Fitting an antibody to a PepSY-like domain

How does an antibody grip a surface where acids and amides, which are comfortable in water, sit among hydrophobic side chains? That was the problem posed by a largely helical site on a PepSY-like domain-containing protein from Muribaculaceae. Nothing here was measured; every structure and every effect on binding was computed.

The target: MMTIATTLASVLLSISTLFSFDRERIIEFDQLPQVSQEFIQANFPSHEISYIIEENELTHTTYDVKFTNGDNIEFRGNGEWKEIDCEYNNIPDSAVPSQLLDYVKAKHPKNMIEKLSREYNRYEVELNNGLEIVFNSNFEVLRYDD

The starting antibody Fv: VH: QVQLVQSGAEVKKPGSSVKVSCKASGGTSYGFTVSWVRQAPGQGLEWMGWIMSVYDQTNYAQKFQGRVIITADESSNTAYMELNSLKSEDTAVYYCAKLIYYPPRDPGSNNGFALDIWGQGTMVTVSS VL: DIVLTQTPLSLPVSLGDQASISCRSSQSLYNSLVKNNFHWYLQKPGQSPKLLIYKVSNRASGVPDRFSGSGSGTDFTLKISRVEAEDLGVYFCSQVGEGLRVTFGAGTKLELK

Numbering runs sequentially along each chain, not by an antibody scheme. Antibody residues are marked heavy or light, and all others belong to the target. Each mutant was built on the current lead, initially the starting Fv, and compared with it.

1. Given heavy Val54→Ser + heavy Asn111→Val + light Gly99→Lys, predicted binding dropped sharply. Heavy Val54 had rested on Val35 and Glu80, heavy Asn111 had touched Phe29, and light Gly99 had shared a backbone hydrogen bond with Gln41. The mutant could not be placed reliably on the target, and no single mutation could be blamed.

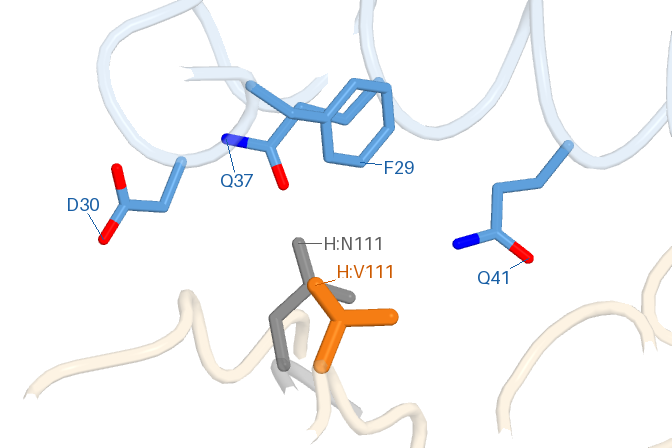
Heavy Asn111→Val, overlaid on the earlier pose near Phe29 and Asp30, with the old side chain gray, the new one orange and target residues blue. Only one of the repeated predictions is pictured each time, with dashes for its possible hydrogen bonds; a bond that most other predictions lack is treated as absent in the text.

2. With light Ser32→Arg, the mutant was expected to fall short of the current lead in binding. This CDR-L1 serine had only grazed His47 and Glu48. You might imagine arginine pairing with that glutamate, but no trustworthy pose emerged to support the idea or explain the loss.

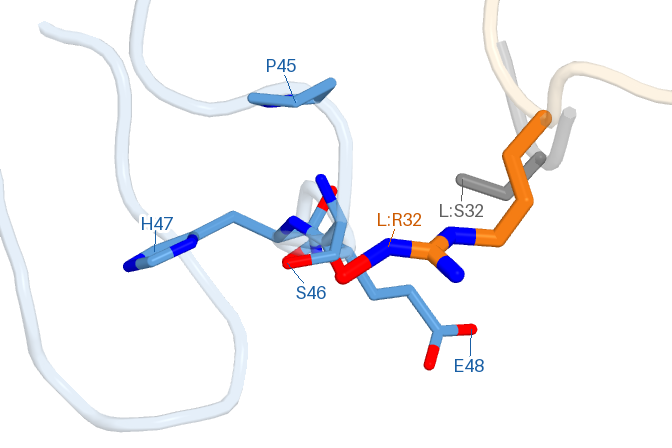
Light Ser32→Arg beside target His47 and Glu48.

3. Heavy Asn111→Met gave a much weaker predicted hit than the current lead. Methionine might seem a natural partner for Phe29, which the CDR-H3 asparagine had touched, yet the mutant's placement was uncertain. Perhaps the loop needed a small polar side chain here.

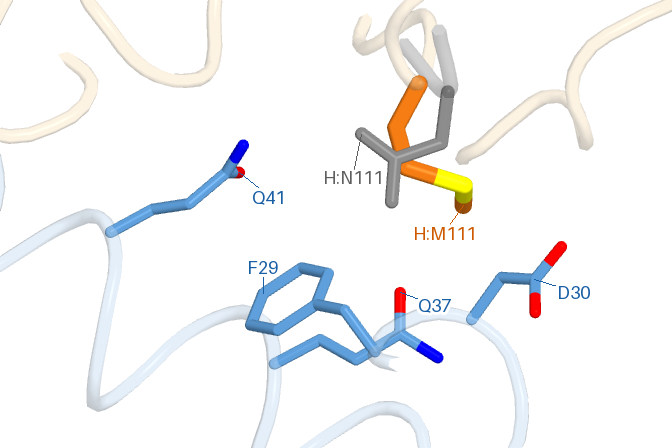
Heavy Asn111→Met near target Phe29, Asp30, Gln37 and Gln41.

4. Heavy Gly31→Asp greatly hindered modelled binding. The CDR-H1 glycine had merely brushed Val35, and the mutant had no dependable pose. Plausibly, aspartate restricted the backbone or brought an unwelcome charge beside a hydrophobic residue.

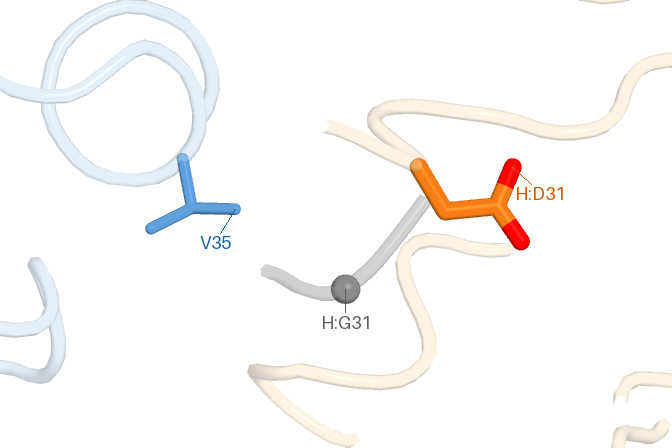
Heavy Gly31→Asp, overlaid on the earlier pose beside target Val35.

5. Compared with the current lead, the antibody carrying heavy Phe113→Asn showed a gain in predicted affinity. The CDR-H3 ring had lain against Glu38 and Gln41, whereas asparagine hydrogen-bonded to Gln41. An amide apparently suited these polar neighbours better, even though heavy Asn111 lost its packing against Phe29. This mutant became the lead.

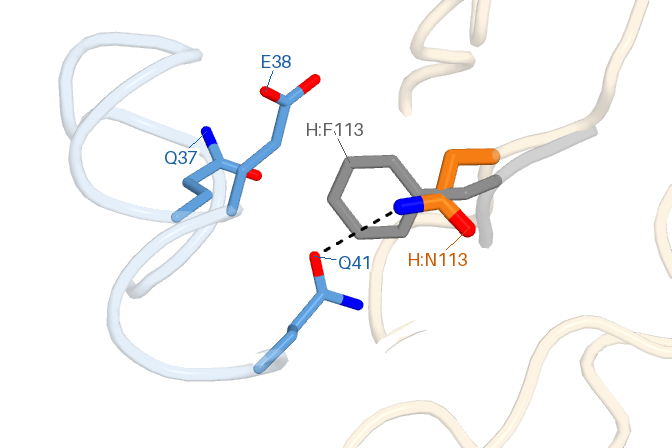
Heavy Phe113→Asn with target Gln37, Glu38 and Gln41.

6. Heavy Thr33→Asn rendered the antibody far less sticky in the prediction. The CDR-H1 threonine had hydrogen-bonded to Glu38. Asparagine can donate such bonds too, but with a different reach and shape. That mismatch remained a guess, since no convincing complex formed.

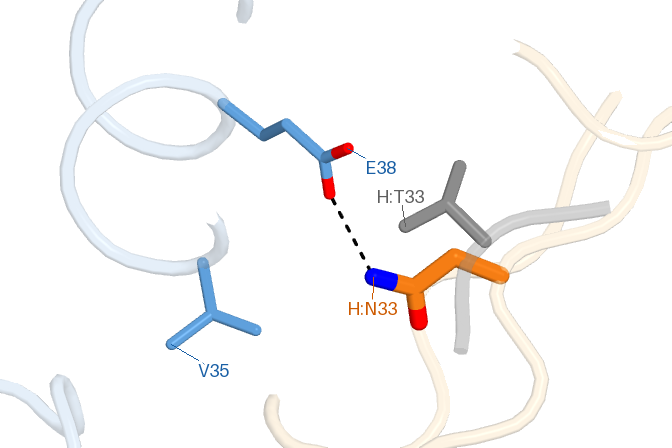
Heavy Thr33→Asn beside target Val35 and Glu38.

7. Given heavy Tyr55→Asp, computed binding fell steeply. This CDR-H2 tyrosine had nestled against Phe39, Glu80 and Trp81 and hydrogen-bonded to the Gly79 backbone. The mutant's pose was unresolved, but losing a ring among aromatics and adding an acid near Glu80 were both likely costs.

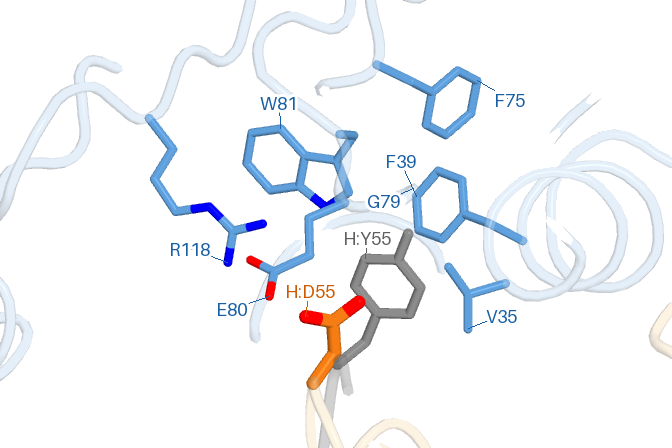
Heavy Tyr55→Asp, overlaid on the earlier pose among target Phe39, Gly79, Glu80 and Trp81.

8. With heavy Asn111→Asp, the mutant was expected to bind far less well than the current lead, where this asparagine lay against Asp30. No reliable pose resulted. Repulsion between acids was plausible, but methionine had also fared badly, suggesting a more particular need for a small neutral amide.

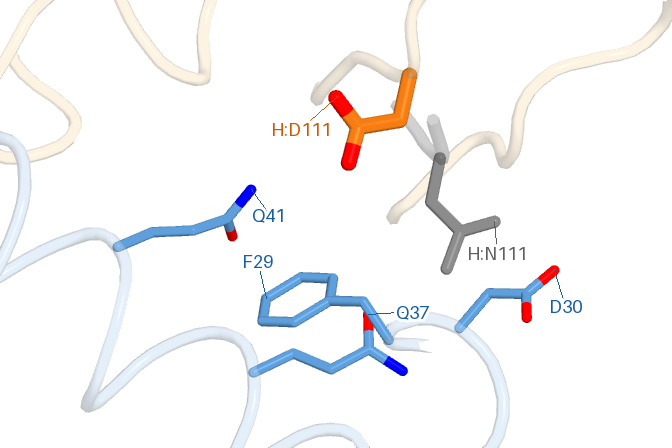
Heavy Asn111→Asp near target Phe29 and Asp30.

9. Light Leu100→Gly made for a much weaker predicted hit. The CDR-L3 leucine had covered Glu38, Gln41 and Ala42 along one helix face. Glycine had no side chain to offer there, which probably explained why the antibody found no settled position.

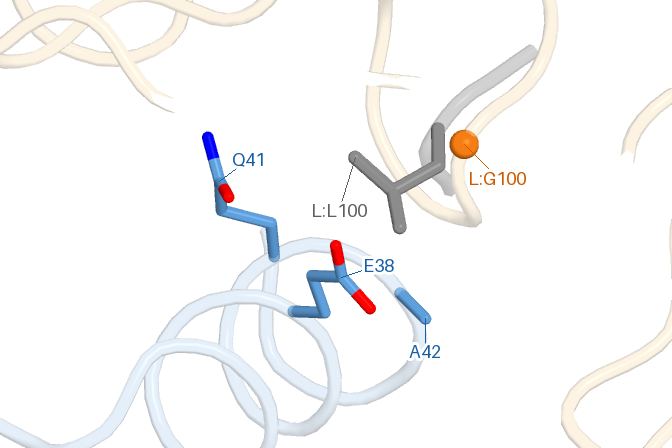
Light Leu100→Gly, overlaid on the earlier pose by target Glu38, Gln41 and Ala42.

10. Heavy Tyr101→Pro greatly helped predicted binding. Tyrosine had pressed against Gln34; proline scarcely reached it, and the pose shifted. Heavy Thr33 gained packing against Glu38, while heavy Asn110 met Asp30 and hydrogen-bonded to Gln37. Heavy Asn111 left Asp30, and light Gly99 lost its bond to Gln41. Proline's constrained backbone may have shaped CDR-H3 to seat other residues better. This mutant took over as lead.

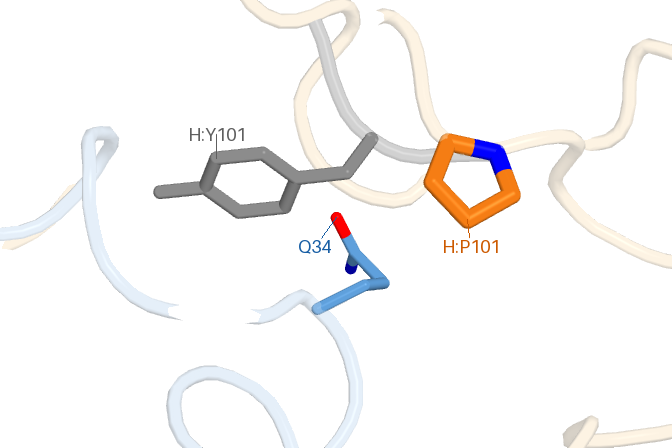
Heavy Tyr101→Pro beside target Gln34, with the earlier antibody overlaid on the new pose.

11. Against the current lead, heavy Tyr55→Gln + heavy Asp106→Met + light Leu100→Ile showed a loss of predicted affinity. Glutamine still packed against Phe39 and Trp81, and it hydrogen-bonded to the backbones of Val35, Gly79 and Trp81. Methionine found no steady partner where aspartate had skimmed Asp30, and isoleucine kept leucine's contacts. Light Val34 reached Gln41, but heavy Thr33 and heavy Asn110 lost their new packing. The added hydrogen bonds evidently did not suffice, though the cause of the loss was not isolated.

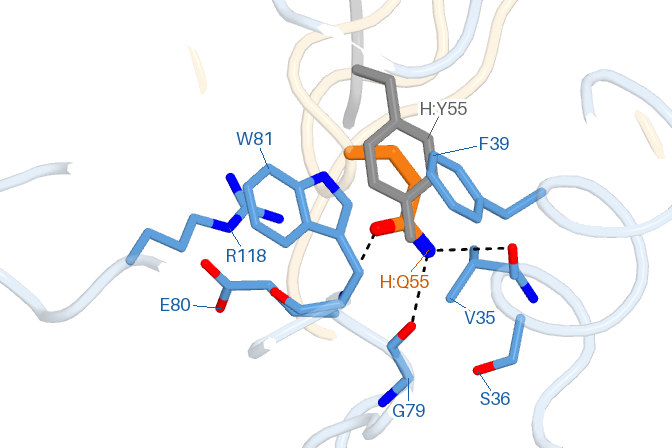
Heavy Tyr55→Gln among target Val35, Phe39, Gly79, Glu80 and Trp81.

12. Light Asn37→Tyr left the modelled antibody less sticky. Old and new CDR-L1 side chains alike made only glancing contact with Gln41, and light Gly99 even regained its backbone bond to that residue. The contacts did not explain this result.

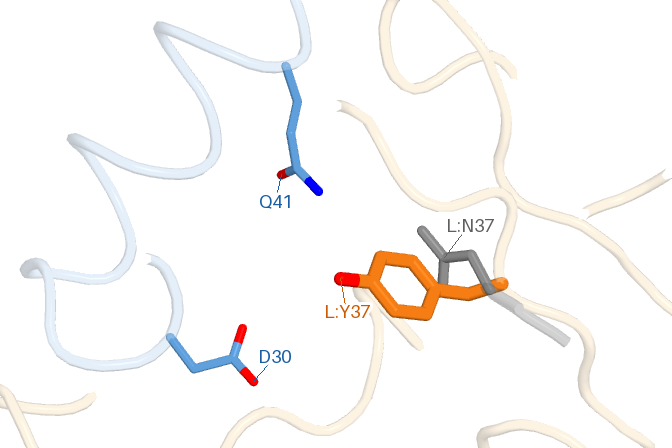
Light Asn37→Tyr near target Asp30 and Gln41.

13. Given heavy Met52→Arg + heavy Leu99→Arg + heavy Pro104→His, predicted binding plunged, leaving no credible pose. Methionine had lain across Glu38 and Phe39, leucine had met Gln34, and proline had hardly touched Asp30 and Gln31. Burying charged arginines may have been costly despite the nearby acids, but the mutations' effects could not be separated.

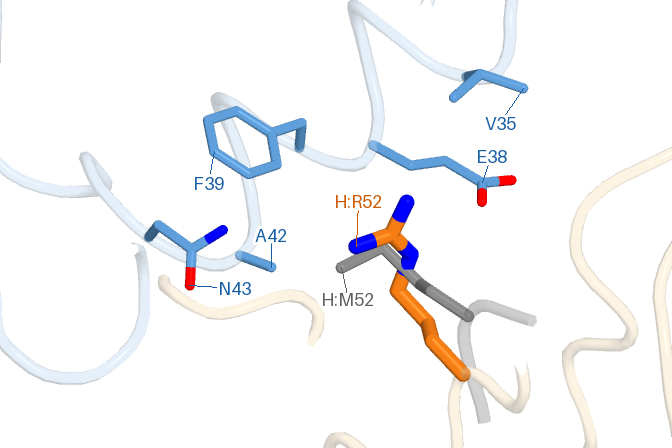
Heavy Met52→Arg near target Glu38, Phe39 and Ala42.

14. With heavy Tyr55→Phe + heavy Ser109→Gly + light Glu98→Pro, the mutant was expected to surpass the current lead in binding. Phenylalanine gave up the hydrogen bond to Gly79 but packed against Val35 and Glu80 as well as Phe39 and Trp81. Glycine, like serine, only brushed Asp30, and proline kept glutamate's contact with Pro45. Light Gly99 recovered its bond to Gln41, while heavy Asn110 slipped off Asp30. The tyrosine hydroxyl thus looked dispensable, although no one mutation could claim the gain. All three were carried forward.

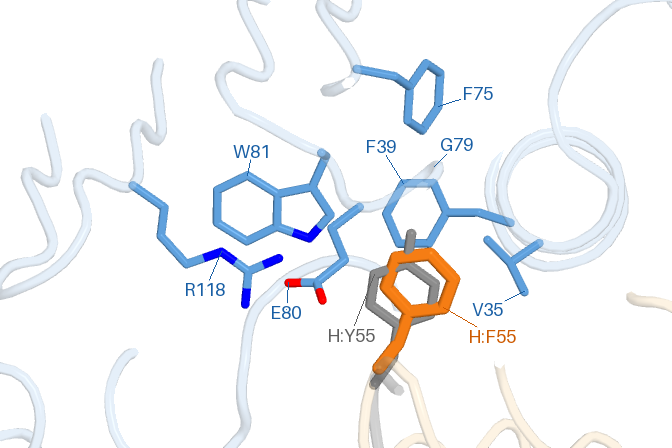
Heavy Tyr55→Phe among target Val35, Phe39, Gly79, Glu80 and Trp81.

15. Heavy Tyr30→Leu + light Asn31→Trp + light Pro98→Met produced a far weaker predicted hit. Tyrosine had packed against Asn78 and Glu80 and hydrogen-bonded to the latter; leucine held no lasting contact. Tryptophan leaned on Pro45, which asparagine had only grazed, and methionine extended proline's contact from Pro45 to Ser46. Heavy Phe32, heavy Thr33 and heavy Pro104 gained contacts with Val35, Glu38 and Pro33 respectively, while light Leu33 left Phe29. Losing the tyrosine was a plausible cause, but it was never tested alone.

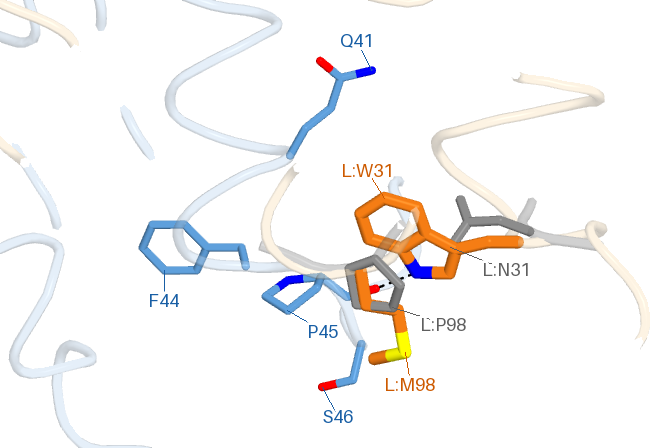
Light Pro98→Met + light Asn31→Trp near target Pro45 and Ser46.

The best design overall was therefore mutant 14, predicted to bind far better than the start. It carried heavy Tyr55→Phe + heavy Tyr101→Pro + heavy Ser109→Gly + heavy Phe113→Asn + light Glu98→Pro, and its interface was modelled with confidence.

Its sequence: VH: QVQLVQSGAEVKKPGSSVKVSCKASGGTSYGFTVSWVRQAPGQGLEWMGWIMSVFDQTNYAQKFQGRVIITADESSNTAYMELNSLKSEDTAVYYCAKLIPYPPRDPGGNNGNALDIWGQGTMVTVSS VL: DIVLTQTPLSLPVSLGDQASISCRSSQSLYNSLVKNNFHWYLQKPGQSPKLLIYKVSNRASGVPDRFSGSGSGTDFTLKISRVEAEDLGVYFCSQVGPGLRVTFGAGTKLELK

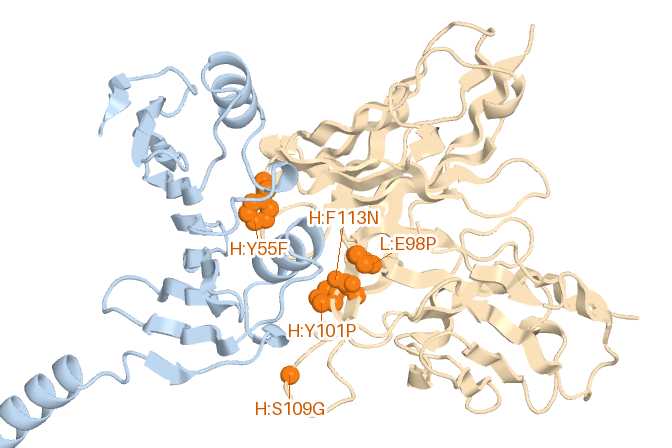
The whole final complex, with the target pale blue, the antibody pale orange and side chains that differ from the start as orange spheres.

So what did this target want? The predictions favored hydrophobic cover for Val35, Phe39, Ala42 and Trp81, supplied by an aromatic ring at heavy 55 together with heavy Trp50, heavy Met52, heavy Val54 and light Leu100. Around that core they favored neutral hydrogen-bonding partners: heavy Tyr30 for Glu80, heavy Thr33 for Glu38 and heavy Asn113 for Gln41, with the untested heavy Gln57 serving Asn43 and the Ser94 backbone. In CDR-H3 they preferred proline at heavy 101 and asparagine at heavy 111. They argued against new acids at heavy 31, 55 or 111, against stripping the side chain from light 100, and against assuming that arginines near the target's acids, or simply more contacts, would improve binding.